# Mutating a minibinder against phytanoyl-CoA dioxygenase

A lone tryptophan sits on a helix in our binding site, which also takes in largely hydrophobic strands and a polar loop. The target is phytanoyl-CoA dioxygenase from Peronosporaceae, and its partner is a 76-residue minibinder. Every structure and binding effect here is computed rather than measured.

Target sequence: MKYSTQSSSLVDMILLKDMAICWQPVLKELFSPHNFHLEYIGCVVSQPGDEAQNWHLDGIHRNKTIQESVDRLNVFVPLVALNDEIGGTEMKLRSHIHENGARGTAFEDYQDLPSVIAHIQAGTPIIMDYRVWHRGLANTSKDTLRPLLYFKHAKIETNSDLNIAKKRKRITPVKV

Starting binder: MPDFGQYEIELVLGGVRPEDILLLLDEDELRAIMEEVLREVRRNYRESTSREEFKRRMRRFMRRLFRRIRRRARRR

Here is the predicted structure of the unmutated complex.
Amino acid sequence: MKYSTQSSSLVDMILLKDMAICWQPVLKELFSPHNFHLEYIGCVVSQPGDEAQNWHLDGIHRNKTIQESVDRLNVFVPLVALNDEIGGTEMKLRSHIHENGARGTAFEDYQDLPSVIAHIQAGTPIIMDYRVWHRGLANTSKDTLRPLLYFKHAKIETNSDLNIAKKRKRITPVKV
Amino acid sequence: MPDFGQYEIELVLGGVRPEDILLLLDEDELRAIMEEVLREVRRNYRESTSREEFKRRMRRFMRRLFRRIRRRARRR
């Protein structure tokens, strides 16, 4: 499976086929011109017999009318090979972009977008934007755990970003 | 209905400096960490008697792992 890149301004997900563990240079490019930091590390474990999750987001769109740039990215890594029996992660392509129904949290606005299921080797990282609709699929195996290690990253705001936010908050309508 | 989120384990990493973690993990080190996490998931799943015990054990392990990574960072 290869890179999935969309639109000149935004990327939904990236599969690092031959750089199974080295995602720092890719994150640096995606967050540019901002620096970023690791917010937290986690692990998600699916048990044999677990059902598929509902579709969900890791974050929300903060502006309902203006497409925002990259703010948070999740890098997740399966610790076992993924296949149809063990399941994996299903993701709605381009579901982080406003023109594809990103006006709220309702999955129904995205249901017609194409999806991909990552059937990848253990250790292959996937970089996914927090605003991509996704779900963990069922684990129909008899005895195999499906552990996913994840590394969630956030951009670091610059002094410029903070000054712009302060200017917006200072603008108050004058009553007559 | 139960969903995948019931088994999700999140460890909030207070005090984590991004450059400390990202600069220190070469491919071999990260692979070793992933193998260790897999062993600990399997061990804690086998040894735990409840979902909550499993989650508690995994959070403790992840905290210790992260502390070890940061300590190794400071020696370099």
């Amino acid at each position: 499976m290869k890179y999935s890149t969309q639109s000149s301004s935004l990327v939904d997900m990236i599969l690092l086929k031959d750089m199974a563990i080295c995602w720092q240079p890719v994150l640096k490019e995606l967050f540019s011109p901002h620096n970023f930091h690791l917010e937290y590390i986690g692990c998600v474990v699916s048990q044999p017999g677990d059902e598929a999750q509902n579709w969900h987001l890791d974050g929300i769109h903060r502006n309902k009318t203006i497409q925002e740039s990259v703010d948070r990215l999740n890098v997740f890594v399966p610790l076992v090979a993924l296949n149809d029996e063990i399941g994996g992660t299903e993701m709605k392509l381009r579901s982080h972009i406003h023109e594809n129904g990103a006006r709220g949290t309702a999955f129904e606005d995205y249901q017609d977008l194409p999806s991909v299921i990552a059937h990848i080797q253990a250790g292959t990282p996937i970089i996914m934007d927090y605003r991509v609709w996704h779900r963990g699929l069922a684990n129909t195996s008899k005895d195999t755990l499906r552990p996913l290690l994840y590394f969630k990253h956030a951009k670091i705001e610059t002094n410029s970003d903070l000054n712009i936010a302060k200017k917006r908050k200072r603008i108050t309508p004058v009553k007559v | 209905m139960p969903d995948f989120g019931q088994y999700e384990i999140e460890l909030v990493l207070g005090g984590v400096r991004p450059e400390d973690i990202l600069l220190l993990l070469d491919e071999d080190e990260l692979r070793a960490i992933m193998e260790e996490v897999l062993r600990e998931v399997r061990r804690n799943y086998r040894e735990s008697t409840s979902r909550e015990e499993f989650k508690r054990r995994m959070r403790r392990f992840m905290r210790r792992l992260f502390r070890r990574i940061r300590r190794r960072a400071r020696r370099r």

Each mutant is compared with the baseline, the best design so far, and only improvements are carried forward. Residues belong to the binder unless marked as the target's.

## F4->Y/L22->M

If you try F4->Y/L22->M, what do you anticipate for binding? Essentially no predicted change. Loop position 4 makes no lasting contact either way. In helix 1, methionine trades target Q24 for target F36 as the pose shifts.

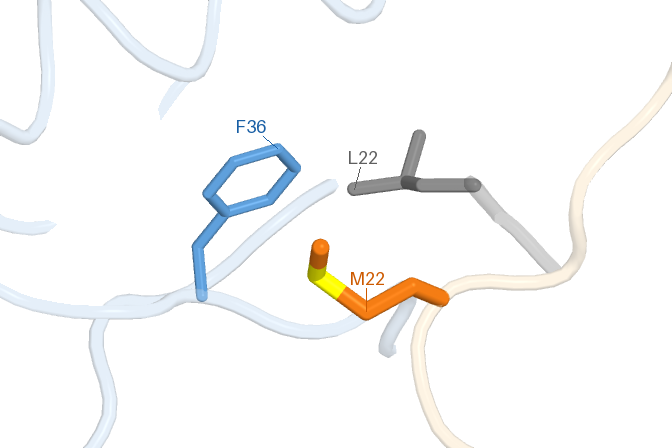
L22->M near target F36, with the old binder overlaid on the new pose: old side chain gray, new orange, target residues blue. Each close-up shows one of several predicted models, with close polar atoms joined by dashes; the text counts only contacts that most of the models share.

## V12->A

What is the net effect of V12->A? None is predicted. The strand's valine only grazes target Y40, whereas alanine rests against it in a shifted pose, so repositioning may compensate for the smaller side chain.

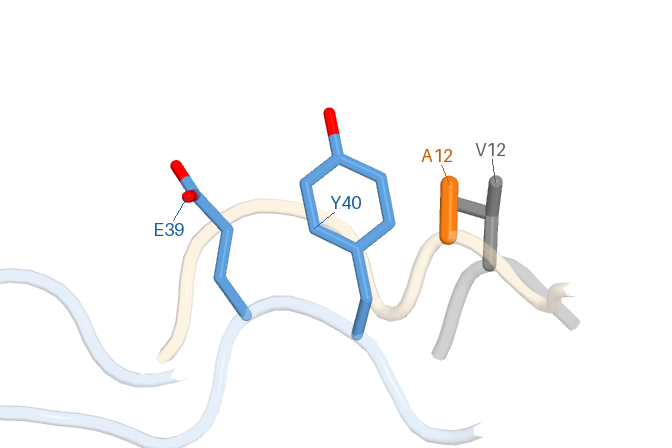
V12->A beside target E39 and Y40.

## L13->V

How does the L13->V mutant bind compared with the baseline? About equally, in the prediction. Leucine's packing against target I41 gives way to a backbone hydrogen bond with the same residue, apparently an even trade for this strand.

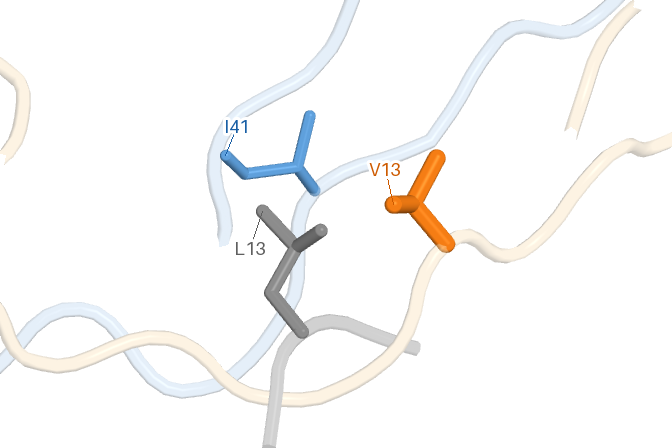
L13->V overlaid at target I41.

## E10->L

How does E10->L change affinity? It is predicted to lower it. On the strand, glutamate lies against target Y150 and hydrogen-bonds to it. Leucine hardly reaches that tyrosine, and the pose shifts, suggesting that the polar bond helps position the binder.

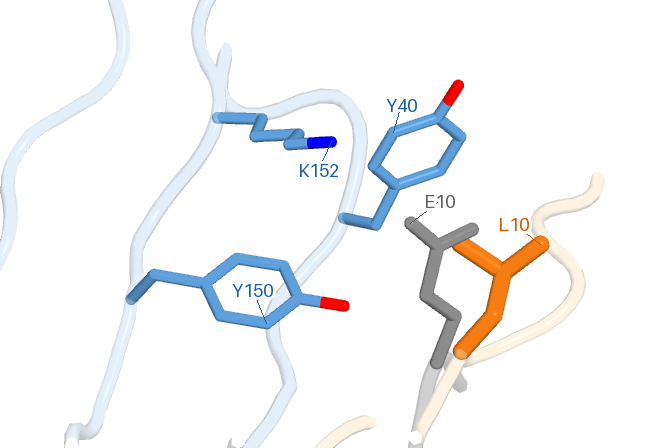
E10->L among target Y40, Y150 and K152.

## E27->L

What would you expect from E27->L? Predicted binding hardly moves. Glutamate in helix 2 has no steady partner, while leucine reaches target A20. Contacts also change elsewhere, and the added hydrophobic touch brings no evident benefit.

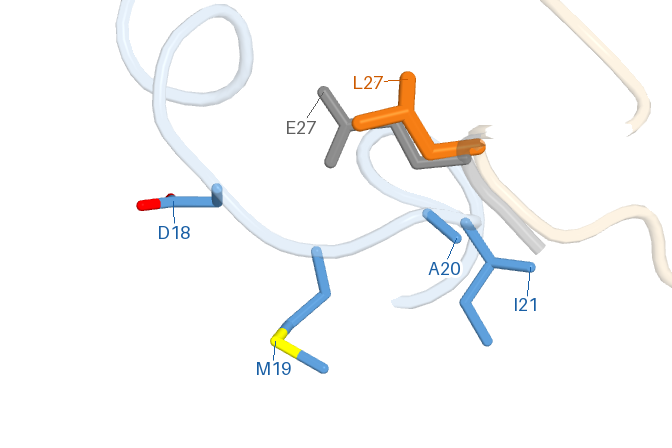
E27->L near target D18, M19, A20 and I21.

## M62->T

On balance, what does M62->T do to binding? It brings a large predicted loss. Methionine in helix 3 only brushes target I41 and L149, and threonine holds neither. Such light contacts hardly explain the loss; perhaps short, beta-branched threonine unsettles the helix or the binder's core.

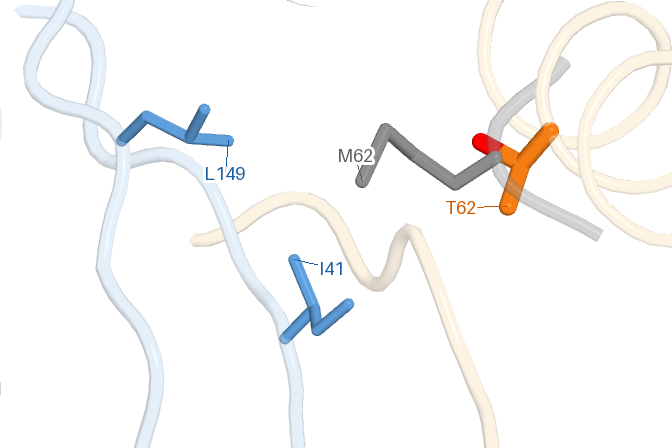
M62->T with target I41 and L149.

## L22->M/E27->M

How does L22->M/E27->M compare with the baseline? It is predicted to bind more weakly. M22 keeps leucine's contact with target Q24, M27 gains target A20, and the pose shifts. These contacts do not explain the decline, and neither mutation can be blamed alone.

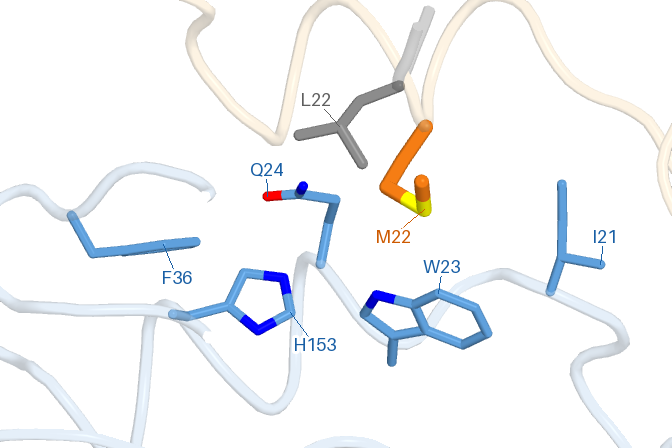
L22->M with target I21, W23, Q24, F36 and H153.

## L11->M

What happens to affinity with L11->M? It is predicted to stay about level. Leucine skims target I41 and G42, while methionine meets target C43 through packing and a backbone hydrogen bond. This strand position seems to accept either hydrophobic residue.

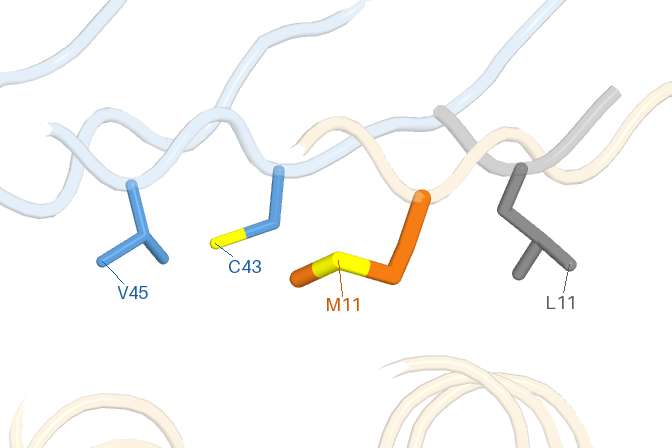
L11->M overlaid near target C43 and V45.

## V41->M/Y45->S

If you try V41->M/Y45->S, what do you anticipate? A predicted decline. In helix 2, methionine keeps valine's contacts with target V45 and P147 and adds target L145. Serine still touches target L145 but loses tyrosine's hydrogen bond and packing with target Q47. That lost reach is a plausible cause, though the mutations are not separated.

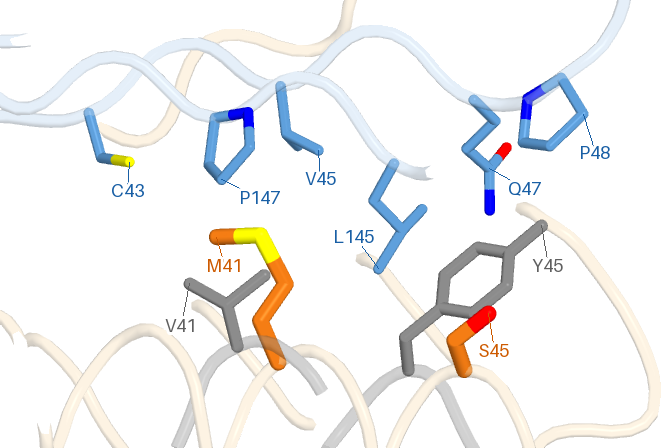
V41->M/Y45->S with target V45, Q47, L145 and P147.

## F4->Y/E8->F

What is the net effect of F4->Y/E8->F? A loss in predicted binding. Position 4 remains without a steady partner, position 8 loses target V44, and the binder adopts a different pose. An aromatic ring may be a poor substitute for the loop's acid, but this pair cannot establish that.

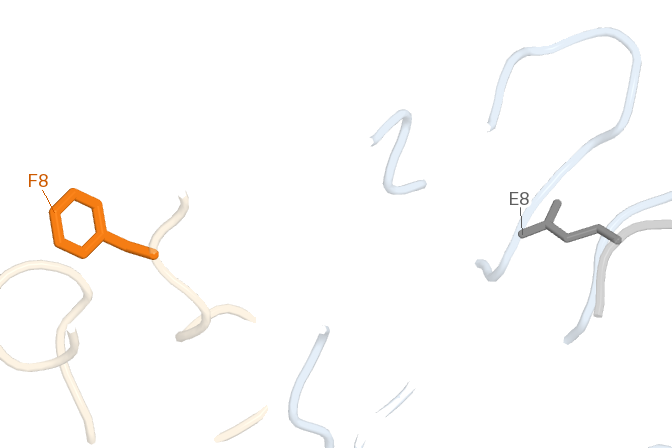
E8->F overlaid, with no target residue close enough to draw.

## D3->R

How does the D3->R mutant bind relative to the baseline? More tightly, by prediction. Aspartate in the opening loop has no steady contact. Arginine forms a salt bridge with target D50 and a hydrogen bond to the backbone of target P48. A long, positive side chain plausibly suits this acidic target loop. This mutant becomes the baseline.

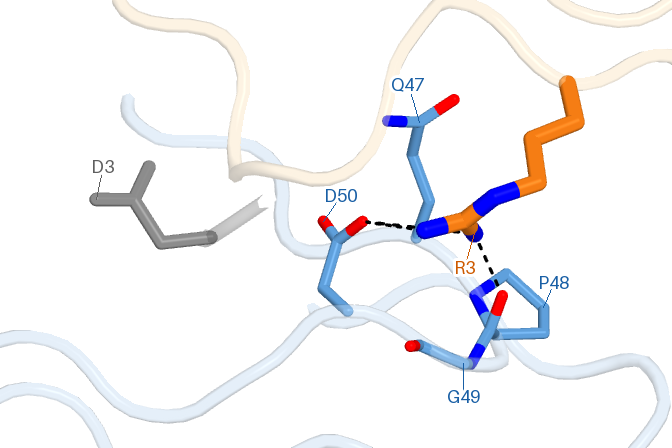
D3->R overlaid beside target Q47, P48, G49 and D50.

## E8->I

How does E8->I change affinity? Predicted affinity falls sharply. In the new baseline, E8 nestles against target V44, S46 and Q53, hydrogen-bonds with target D50 and Q53, and forms a salt bridge with target R146. Isoleucine retains only target V44. The pose shifts and I9 loses its backbone pairing with target V45, suggesting that the polar network also steadies the strand.

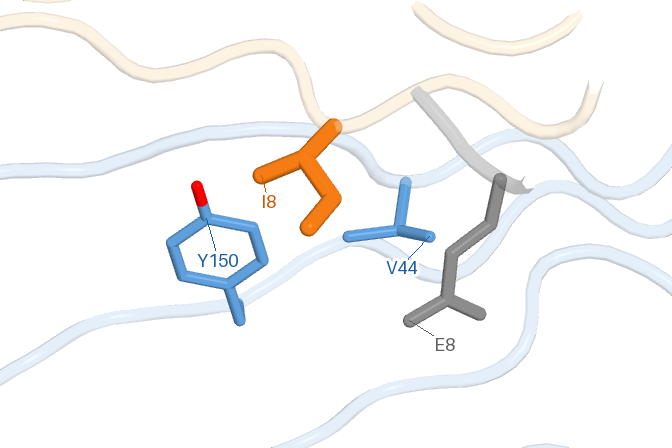
E8->I overlaid near target V44 and Y150.

## M1->S/Y45->D

What would you expect of M1->S/Y45->D? A decline in computed binding. The first residue lets go of target P48 and D143, and the pose shifts. Aspartate at 45, like serine earlier, keeps target L145 but loses target Q47. Either mutation could be responsible.

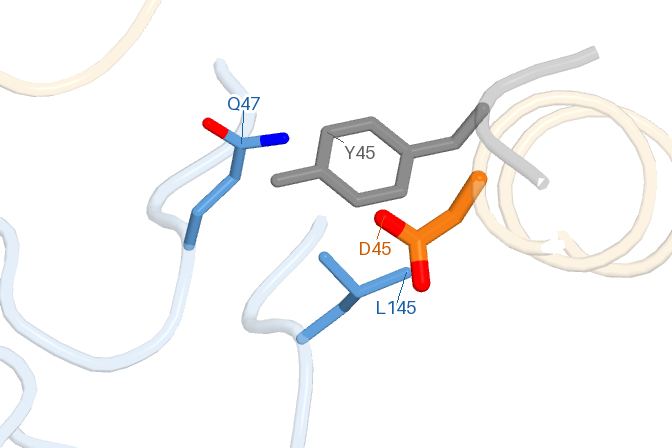
Y45->D with target Q47 and L145.

## F66->I

On balance, what does F66->I do? It has no net predicted effect. Both side chains reach from helix 3 to target I41, so an aromatic ring seems unnecessary.

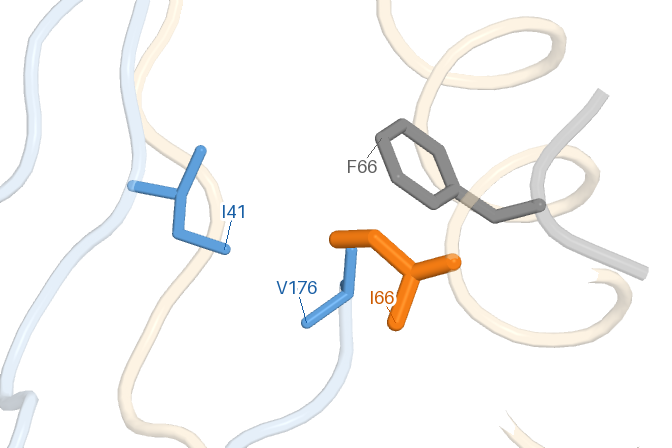
F66->I near target I41 and V176.

## F66->Q

How does F66->Q compare with the baseline? It is modelled to bind more weakly. Glutamine loses the contact with target I41 that phenylalanine and isoleucine both make. Its polar amide presumably suits that hydrophobic surface poorly.

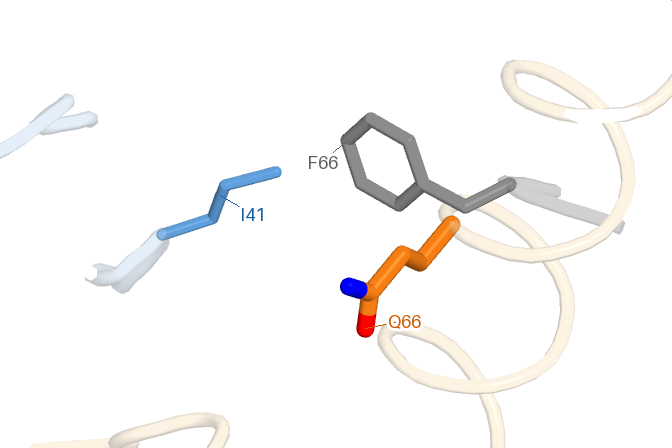
F66->Q with target I41.

## I9->F/F66->Y

What does I9->F/F66->Y do to affinity? The prediction is a drop. Tyrosine still meets target I41. Position 9 switches its backbone pairing from target V45 to C43, and its packing from target Q47 to V45. The bulkier residue may push the strand out of register, although neither mutation is tested alone.

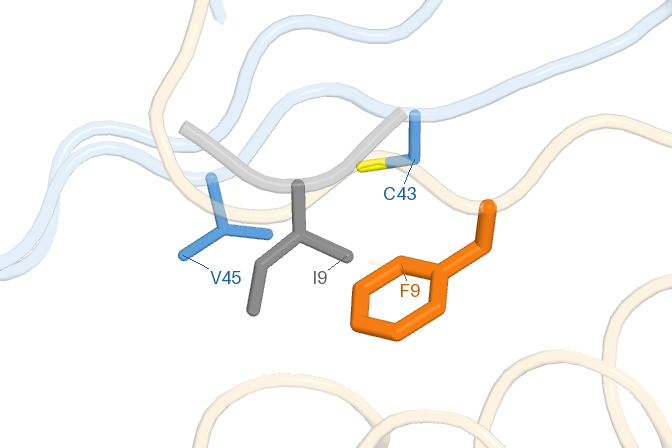
I9->F overlaid beside target C43 and V45.

## E8->D/G14->T

If you try E8->D/G14->T, what do you anticipate? A predicted improvement. Aspartate keeps the contacts with target V44 and S46 and the hydrogen bonds with target D50 and Q53, but gives up the salt bridge to target R146. Threonine lightly touches target Y40 from a loop where glycine had no partner, and Q6 gains hydrogen bonds to the backbone of target G49 and E51. The shorter acid may draw the loops together, but the credit cannot be divided. Both mutations are kept.

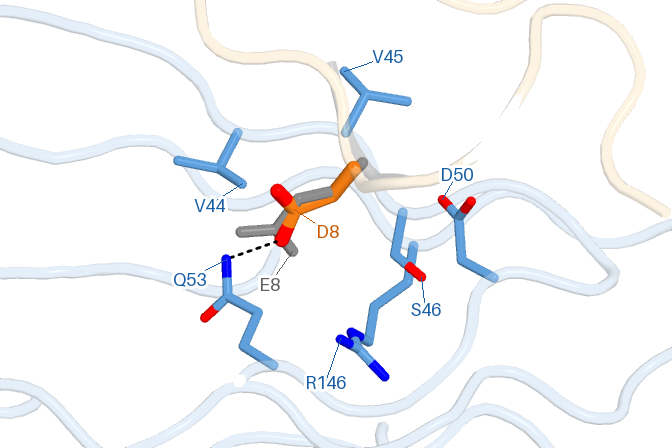
E8->D among target V44, S46, D50, Q53 and R146.

## The design with D3->R/E8->D/G14->T

The best design overall carries D3->R/E8->D/G14->T. It is predicted to bind better than the start, with a confidently modelled interface.

Final binder: MPRFGQYDIELVLTGVRPEDILLLLDEDELRAIMEEVLREVRRNYRESTSREEFKRRMRRFMRRLFRRIRRRARRR

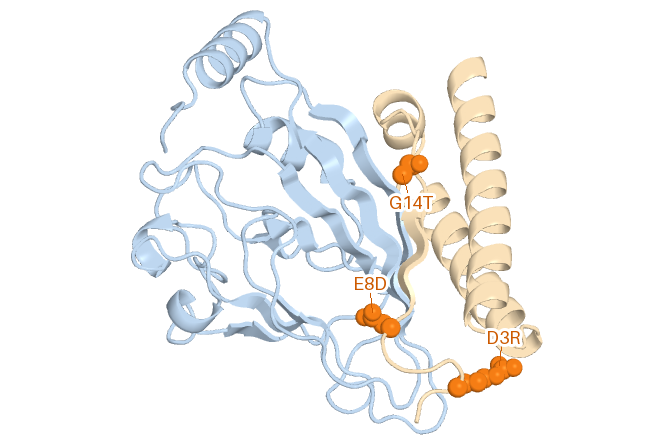
The final complex, target pale blue and binder pale orange, with the side chains of D3->R/E8->D/G14->T as orange spheres.

What does this target want from a binder? The predictions favor a strand whose residues 9, 11 and 13 pair through their backbones with target V45, C43 and I41, with E10 hydrogen-bonding to target Y150. In the preceding loop they favor an acid at 8 and arginine at 3, although the arginine's contacts do not persist in the final model.

Along helix 2, hydrophobic L30, M34, V37, L38 and V41 cover a surface that includes target W23, L79 and P147, though none is mutated alone. The predictions favor keeping methionine at 62, a hydrophobic residue at 66 and, less certainly, tyrosine at 45 against target Q47. They argue against hydrophobic replacements for the acids at 8 and 10, threonine at 62, glutamine at 66 and, tentatively, extra bulk at 9.